# Mutating an antibody against an immunity protein 35 domain

The starting design is an antibody Fv directed at an immunity protein 35 domain-containing protein from Actinomycetes.

Starting design: VH: QVQLQQWGAGLLKPSETLSLTCGVYGEFIYIRGWSWVRQPPGKRLEWIGEITRSLKIYYHPSLKSRVTISLDMSKNQFSLNLTSVTAADTAVYFCARIDSEKGRALDPWGQGTLVTVSS VL: DIQMTQSPSFVSASVGDRVTITCRASQGISNNLAWYQQKPGKAPKLVIYAASNLHSGVPSRFSGSGSGTEFTLTISSLQPEDFATYYCQHGYGDPSFGQGTKLEIK

Target, possibly one domain of the full protein: MTQDELELDMRRLNLPTFAYSLGSDRDEAYCLTHEADGWHVYYSERGNRNSEEVFSTEAAACARLRERVLSDGAVRQWMSGHGNP

Structure prediction before any mutation:
């Protein structure tokens, strides 16, 4: 799974786009970035990277990002019908 | 349009507890960050604390021992309690939404509540 | 703990003037800087966010610039409704505000 495939998959799942950021840092989002030492997956909060994990492959990082977004309590509550357009 | 309206008692005696509530209208509270800010008469705005979208709570270090911020998802409200007030806590208190898409700028703000602590 | 220092503290100006207000952060804050306008008895209103972006509904005579530690708010041609107090605010970690700049009519 590539980053582009992940974005398509997450939109197909109707996940809230405020909850994730692919390719760059964004406050209050699960972020996926490709950096010199690998693929980083973390939650961005107030300038901090929370629970940061580094992967050697794009596929592993994408799978992990997807898992963290789907497991997030606020995302799950939004998906239960309170935030669906 | 998202709107914030706030309420609570505006006149307190020393040692009492300040209690304010902010109602959020036009969006669900649980997908945003929320902040309390105060302004003593004629002075600068002072951040009190916030609840982030991930439900972590942060307080200004000088107030941390006396302040509690809480969120009530069922009422779509968040609140401020500040214990053991003194005259130094006299200020206009504002609630505000934190906009993570706008560099954590505060928008919108509640209308403000003047809290006076008698001397 | 990031300190925000505004200058000047006070501006006396006429309608039509160009005014520049400066905000300096004690540490780098990238572009995490907002400008607010506040009139007496009212809540602050967002003018500029992320250092240089105009908030919706704010007149184009307002502009912001800067990054890192030094930022400016510029009003290119003052109008009567622009006389107010202006605050900068950083959103990095525990946010804080500048001491304010009061803009009064000459």
């Amino acid at each position: 799974m590539t980053q582009d495939e992940l974005e398509l998959d997450m939109r197909r799942l109707n996940l809230p786009t405020f909850a994730y950021s692919l390719g760059s840092d964004r406050d209050e989002a699960y972020c996926l970035t490709h950096e010199a030492d690998g693929w980083h997956v973390y939650y961005s909060e107030r300038g901090n990277r929370n629970s940061e994990e580094v992967f050697s492959t794009e596929a592993a990082a994408c799978a992990r990002l997807r898992e963290r977004v789907l497991s997030d309590g606020a995302v799950r509550q939004w998906m239960s019908g309170h935030g669906n357009p | 349009q998202v709107q914030l309206q706030q309420w609570g008692a505006g006149l307190l005696k020393p040692s009492e507890t300040l209690s304010l509530t902010c109602g959020v209208y036009g969006e669900f509270i649980y997908i945003r960050g929320w902040s309390w800010v105060r302004q003593p008469p004629g002075k600068r705005l002072e951040w009190i604390g916030e609840i982030t979208r991930s439900l972590k709570i942060y307080y200004h270090p000088s107030l941390k021992s006396r302040v509690t911020i809480s969120l009530d998802m069922s009422k779509n409200q968040f609140s401020l309690n500040l214990t053991s007030v003194t005259a130094a806590d006299t200020a206009v208190y504002f609630c505000a939404r934190i906009d993570s898409e706008k560099g954590r700028a505060l928008d919108p703000w509640g209308q403000g509540t003047l809290v006076t602590v008698s001397s | 703990d990031i300190q925000m220092t505004q200058s000047p503290s006070f501006v006396s100006a006429s309608v039509g003037d160009r005014v520049t207000i400066t905000c300096r952060a004690s540490q780098g804050i990238s572009n995490n800087l907002a400008w607010y306008q506040q009139k007496p008895g009212k809540a602050p209103k967002l003018v500029i966010y992320a250092a240089s972006n105009l908030h919706s509904g704010v007149p184009s005579r307002f502009s912001g610039s800067g990054s890192g530690t030094e930022f400016t708010l510029t009003i290119s041609s003052l109008q009567p409704e622009d006389f107010a107090t202006y605050y900068c605010q950083h959103g990095y970690g525990d946010p804080s505000f500048g001491q304010g700049t009061k803009l009064e009519i000459k």

Every structure and binding effect here comes from a model that predicts and scores interfaces, not from experiment. Numbering runs sequentially along each chain.

Heavy CDR1 lies against target Phe18, Trp78 and His82. Heavy CDR2 meets the strand residues Glu28, Tyr43 and Glu45 of the target, while heavy CDR3 covers its loop residues Arg26 and Asp27. Heavy Glu50 and light Asp94 both form salt bridges with target Arg46.

Each candidate is built on and compared with the reference, the best design so far.

## Heavy Arg53 to Asn, Ser54 to Ala; light Asp94 to Tyr

Heavy Arg53 touches target Phe18 and Glu28, heavy Ser54 touches target Tyr43, and light Asp94 pairs with target Arg46. Predicted binding is much weaker, and no reliable pose emerges. Removing a salt bridge may contribute.

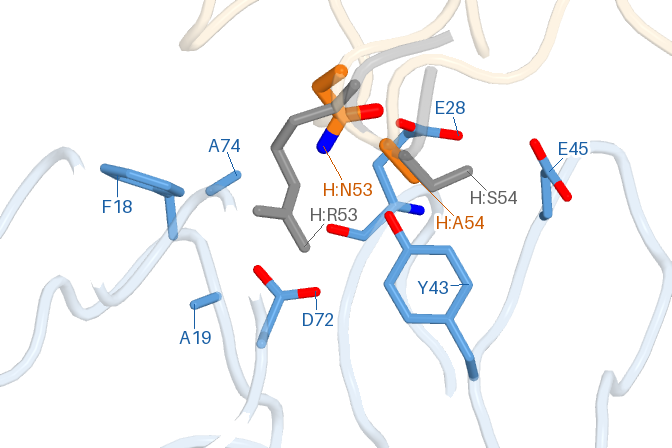
Heavy Arg53 to Asn and Ser54 to Ala near target Phe18, Glu28 and Tyr43, with old side chains gray, new ones orange and target residues blue. Here and below, any dashes link polar atoms that lie close in one sampled model; the description keeps to bonds found in a majority of the models.

## Heavy Ile31 to Ala, Arg104 to Ser

Heavy Ile31 rests on target Phe18, and heavy Arg104 on target Asp27 and Arg46. The predicted effect is negative. The pose is uncertain, but both shorter side chains could sacrifice packing.

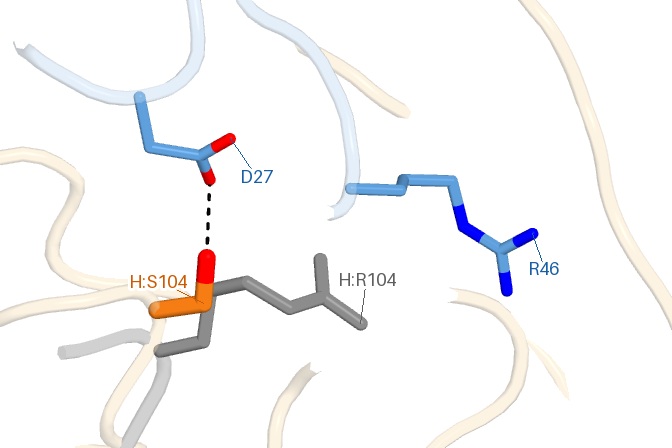
Heavy Arg104 to Ser beside target Asp27 and Arg46.

## Heavy Ser54 to Asn, Arg104 to Tyr

The serine contacts target Tyr43, the arginine target Asp27 and Arg46. This candidate is far inferior by the score. Without a dependable pose, contacts cannot explain why.

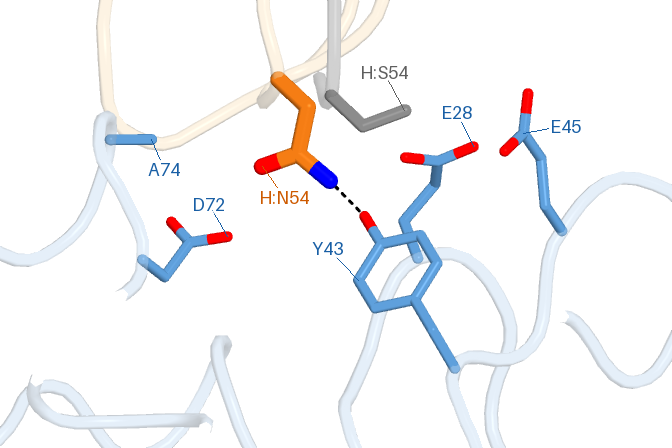
Heavy Ser54 to Asn near target Glu28 and Tyr43.

## Heavy Arg53 to Lys, Ser100 to Trp, Arg104 to Asn

Heavy Arg53 hydrogen-bonds to target Glu28, while heavy Ser100 and Arg104 meet target Asp27. The mutations are predicted to impair binding. Placement is unreliable, so crowding by tryptophan is only a guess.

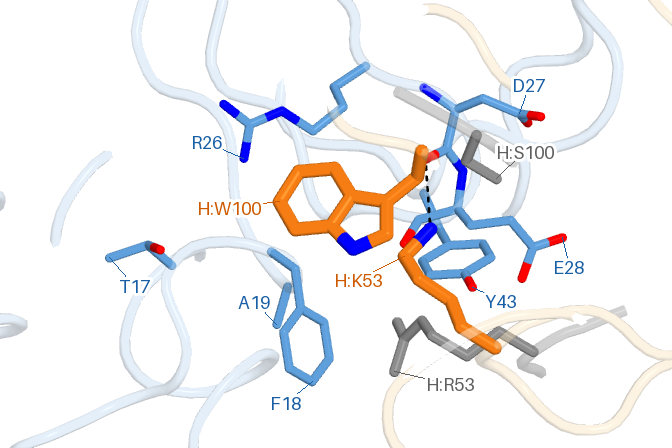
Heavy Arg53 to Lys and Ser100 to Trp near target Phe18, Asp27 and Glu28.

## Heavy Glu50 to Phe, Thr52 to Ile, Lys56 to Val

Heavy Glu50 and Lys56 form salt bridges with target Arg46 and Glu45 respectively, and heavy Thr52 touches target Glu28. Predicted binding is much weaker, with no trustworthy pose. Hydrophobic replacements probably leave these target charges poorly compensated.

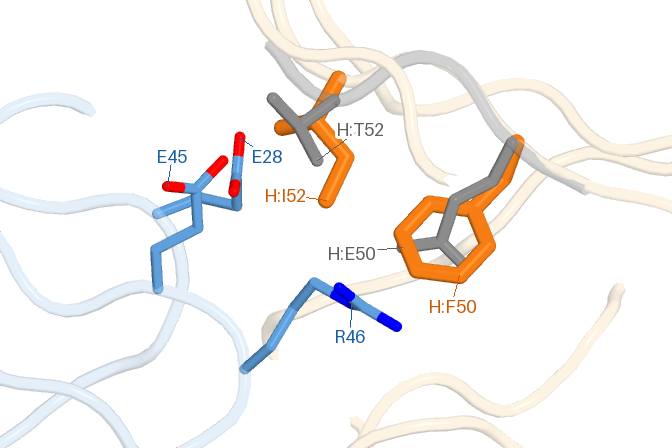
Heavy Glu50 to Phe and Thr52 to Ile near target Glu28, Glu45 and Arg46.

## Heavy Ser100 to Pro

The serine lies against target Asp27 and hydrogen-bonds to it. The mutation is predicted to improve binding, and this candidate becomes the reference.

Proline packs against target Arg26 and Asp27, with a backbone-to-backbone hydrogen bond to the latter. Its ring may hold CDR3 in a shape that suits this target loop. Elsewhere, heavy Tyr30 leaves target Trp78 and His82, and heavy Tyr58 loses its hydrogen bond to target Glu45.

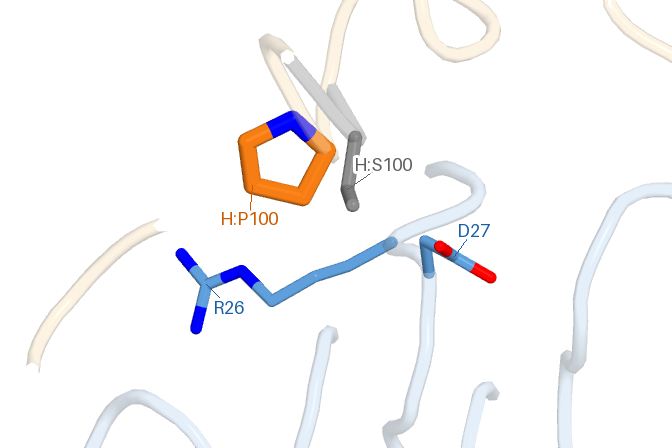
Heavy Ser100 to Pro beside target Arg26 and Asp27.

## Heavy Arg53 to Lys, Ser54 to Asp

Both original residues hydrogen-bond to target Glu28 in the reference. The candidate is inferior by the score. Lysine preserves the arginine's contacts, while aspartate bonds to target Tyr43 but puts its negative charge close to target Glu28. Repulsion is a plausible cause.

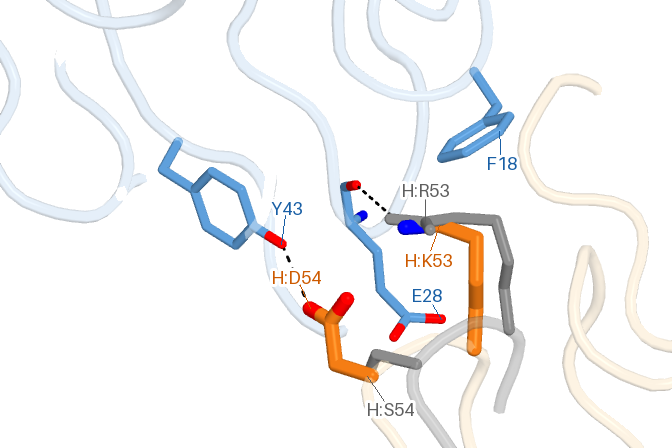
Heavy Arg53 to Lys and Ser54 to Asp near target Phe18, Glu28 and Tyr43.

## Heavy Tyr30 to Phe, Glu101 to Tyr

Heavy Tyr30 now lacks a steady partner, and heavy Glu101 forms a salt bridge with target Arg26. Predicted binding is much stronger, and both mutations enter the reference.

The pose shifts, with heavy Phe30 settling on target Ala74, Gln77 and Trp78, and heavy Arg53 reaching target Tyr43. Heavy Tyr101 lies against target Arg26 without the salt bridge. Dropping the hydroxyl at heavy position 30 may suit this largely nonpolar helical patch, though neither mutation is tested alone.

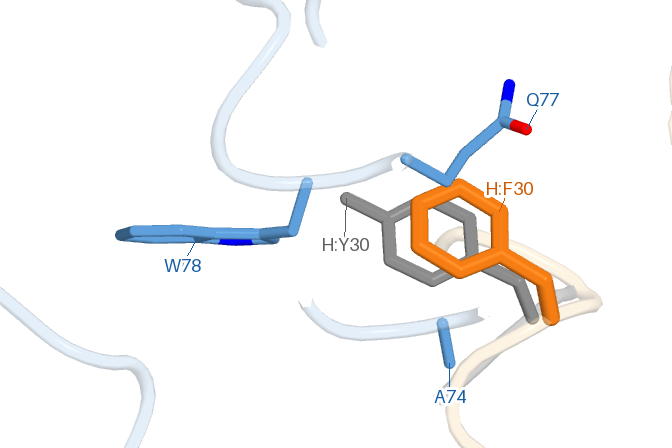
Heavy Tyr30 to Phe beside target Ala74, Gln77 and Trp78.

## Heavy Ser54 to Trp

The serine now touches target Tyr43 and hydrogen-bonds to target Glu45. The predicted effect is strongly negative.

Tryptophan reaches target Phe18, Ala19, Ala74 and Val75, but the antibody moves and heavy Phe30 loses target Ala74 and Gln77. The bulky ring seems to gain its own contacts at the expense of the wider fit.

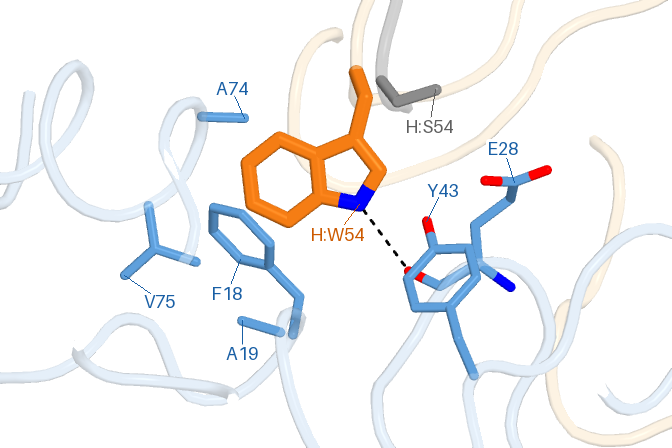
Heavy Ser54 to Trp near target Phe18, Ala19, Ala74 and Val75.

## Heavy Phe28 to Pro, Ser54 to Lys; light Asn32 to Tyr

Heavy Phe28 covers target Trp78 and His82 through Pro85, heavy Ser54 meets target Tyr43 and Glu45, and light Asn32 has no stable contact. The candidate is superior by the score and becomes the reference.

Heavy Lys54 forms a salt bridge with target Asp72 and a hydrogen bond with target Tyr30, while still touching target Tyr43. Light Tyr32 rests on target Gly47, and heavy Pro28 retains only target Trp78. Charge pairing and added light-chain packing may both help.

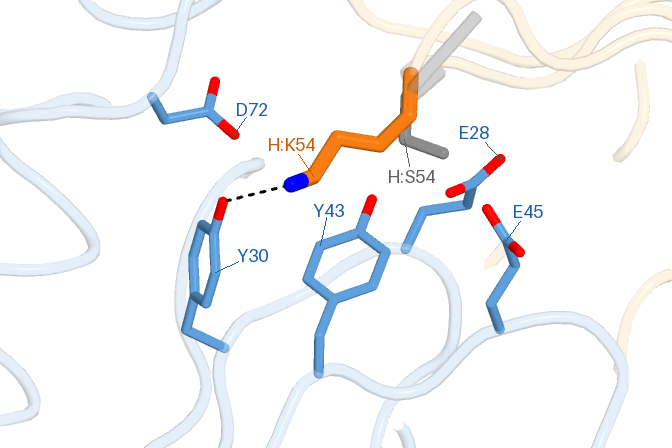
Heavy Ser54 to Lys near target Tyr30, Tyr43 and Asp72.

## Heavy Arg53 to Glu, Tyr101 to His; light Tyr92 to Asn

Heavy Arg53 now pairs with target Asp72 and contacts target Phe18, Glu28 and Tyr43. Heavy Tyr101 touches target Arg26, and light Tyr92 target Gly47. Predicted binding is weaker.

Histidine and asparagine keep those partners, but glutamate turns to target Arg26, and the shifted pose loses heavy CDR1 contacts. Charge reversal near target Asp72 may drive the movement.

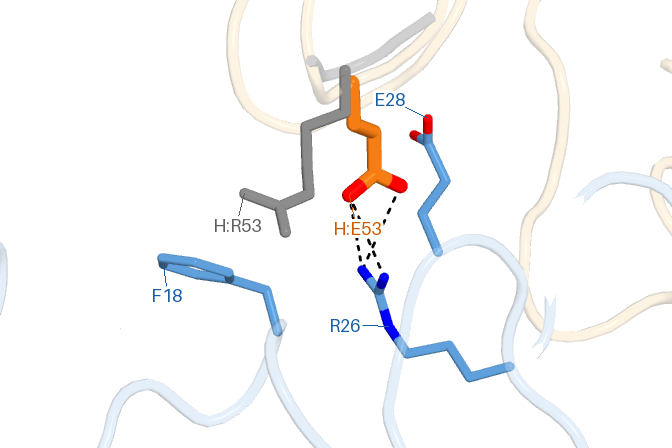
Heavy Arg53 to Glu near target Phe18, Arg26 and Glu28.

## Heavy Arg53 to Ile, Arg104 to Tyr

These arginines form salt bridges with target Asp72 and Asp27 respectively. The mutations are predicted to impair binding greatly. Both replacements still touch the target, but the bridges vanish and heavy CDR1 slips along the target helix. Packing apparently cannot replace the charge pairs.

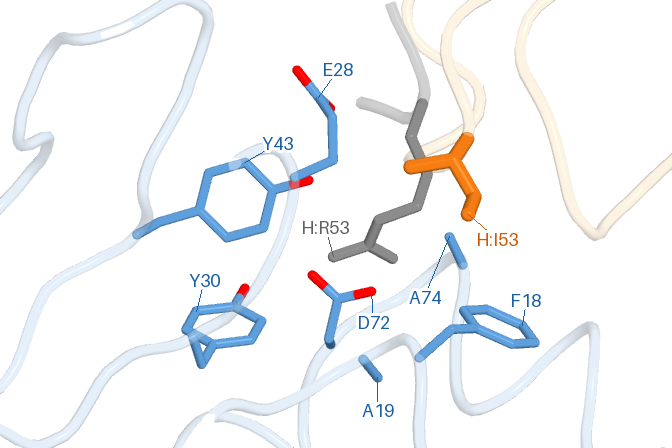
Heavy Arg53 to Ile near target Phe18, Glu28 and Asp72.

## Heavy Ile31 to Leu, Thr52 to Arg; light Asp94 to Tyr

Heavy Ile31 sits on target Phe18 and Trp78. Heavy Thr52 grazes target Glu28, Glu45 and Arg46, the last paired with light Asp94. The candidate is far inferior by the score and cannot be placed reliably. Adding a positive charge while removing a negative one near target Arg46 may be responsible.

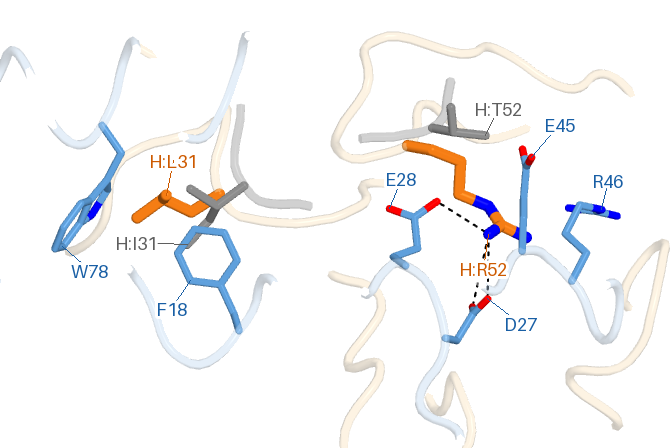
Heavy Ile31 to Leu and Thr52 to Arg near target Phe18, Arg46 and Trp78.

## Heavy Lys54 to Met, Arg104 to Ala; light Tyr32 to Arg

Heavy Lys54 pairs with target Asp72 and heavy Arg104 with target Asp27, while light Tyr32 touches target Gly47. The predicted effect is strongly negative.

Methionine packs broadly, alanine scarcely reaches the target, and the pose shifts. Light Arg32 takes over the bridge to target Asp27, which seems insufficient to offset the lost Asp72 pairing and helix contacts.

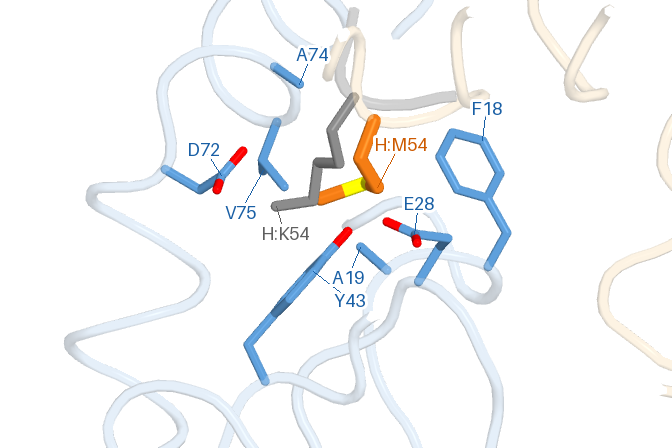
Heavy Lys54 to Met near target Phe18, Tyr43 and Asp72.

## Heavy Thr52 to Val, Tyr58 to Asp, Pro100 to Leu

The threonine makes only glancing contact, the tyrosine meets target Glu45 and Arg46, and the proline rests on target Asp27. Predicted binding is much weaker. The pose is unresolved, though aspartate could repel target Glu45.

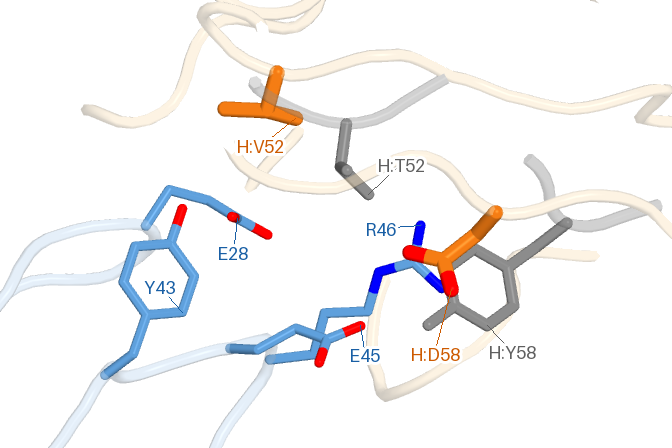
Heavy Thr52 to Val and Tyr58 to Asp near target Glu45 and Arg46.

## Heavy Pro100 to His, Arg104 to Tyr

Both original residues contact target Asp27, the arginine through a salt bridge. The pair of mutations is predicted to impair binding severely. Histidine hydrogen-bonds to target Asp27, but tyrosine only brushes it. Losing the bridge and proline's rigidity may both matter.

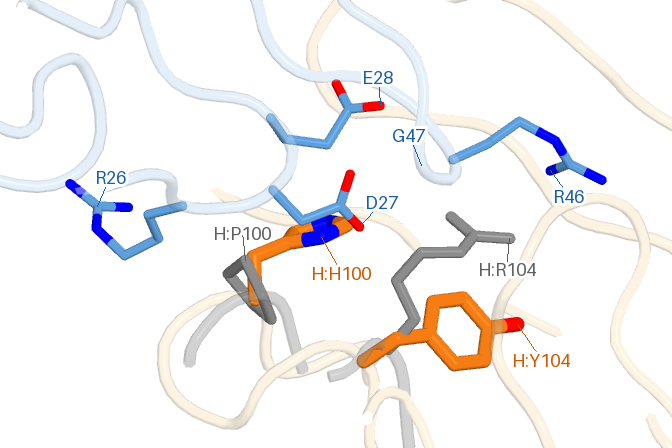
Heavy Pro100 to His and Arg104 to Tyr near target Asp27, Glu28 and Arg46.

## Heavy Phe30 to His, Lys54 to Phe; light Tyr92 to Gln

Heavy Phe30 covers target Ala74, Gln77 and Trp78, heavy Lys54 pairs with target Asp72, and light Tyr92 touches target Gly47. This candidate is far inferior by the score.

In the shifted pose, histidine has no lasting contact, heavy Phe54 rests on target Phe18, and glutamine bonds to the backbone of target Gly47. Lost helix packing and charge pairing are likely causes.

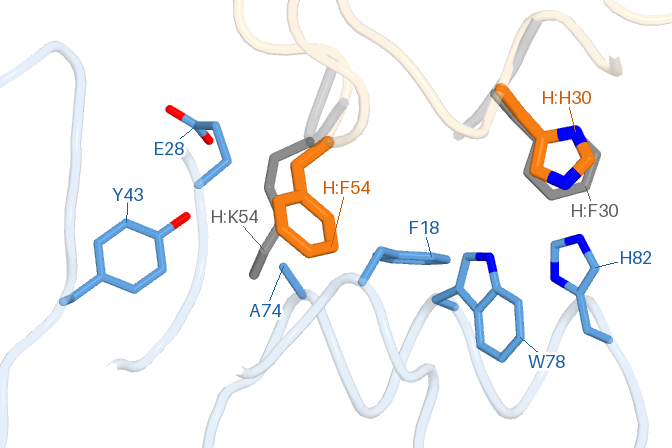
Heavy Phe30 to His and Lys54 to Phe near target Phe18, Ala74 and Trp78.

## The final design

The best design carries heavy Phe28 to Pro, Tyr30 to Phe, Ser54 to Lys, Ser100 to Pro and Glu101 to Tyr, plus light Asn32 to Tyr. Its interface is confidently modelled, and predicted binding is much stronger than at the start.

Final sequence: VH: QVQLQQWGAGLLKPSETLSLTCGVYGEPIFIRGWSWVRQPPGKRLEWIGEITRKLKIYYHPSLKSRVTISLDMSKNQFSLNLTSVTAADTAVYFCARIDPYKGRALDPWGQGTLVTVSS VL: DIQMTQSPSFVSASVGDRVTITCRASQGISNYLAWYQQKPGKAPKLVIYAASNLHSGVPSRFSGSGSGTEFTLTISSLQPEDFATYYCQHGYGDPSFGQGTKLEIK

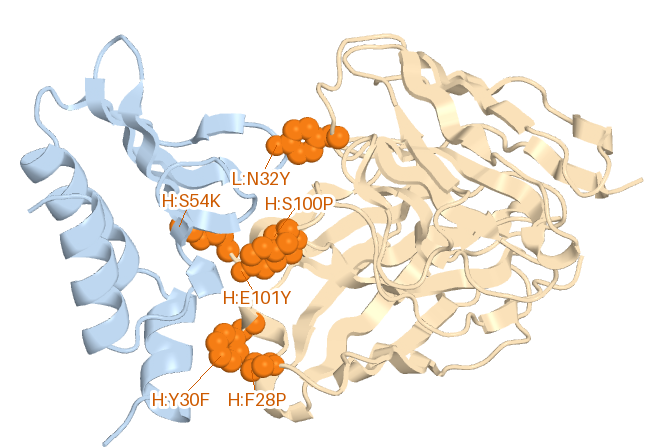
The final complex, with the target pale blue, the antibody pale orange and mutated side chains as orange spheres.

## What this target wants

The predictions favor complementary charges: heavy Arg53 and Lys54 for target Asp72, heavy Lys56 for target Glu45, heavy Arg104 for target Asp27, and heavy Glu50 and light Asp94 for target Arg46.

They also favor nonpolar side chains at heavy positions 28, 30 and 31, around target Trp78 and Phe18. Tyrosines serve at heavy 58 and 101 against target Arg46 and Arg26, and at light 32 and 92 against target Gly47. Heavy Pro100 is the only gain isolated by a single mutation, so the other preferences are less certain.

The predictions argue against acids at heavy 53, 54 or 58, large hydrophobic residues at heavy 54, and replacing heavy Arg53 or Arg104. They also disfavor new contacts that come with pulling heavy Phe30 from its patch on the target helix.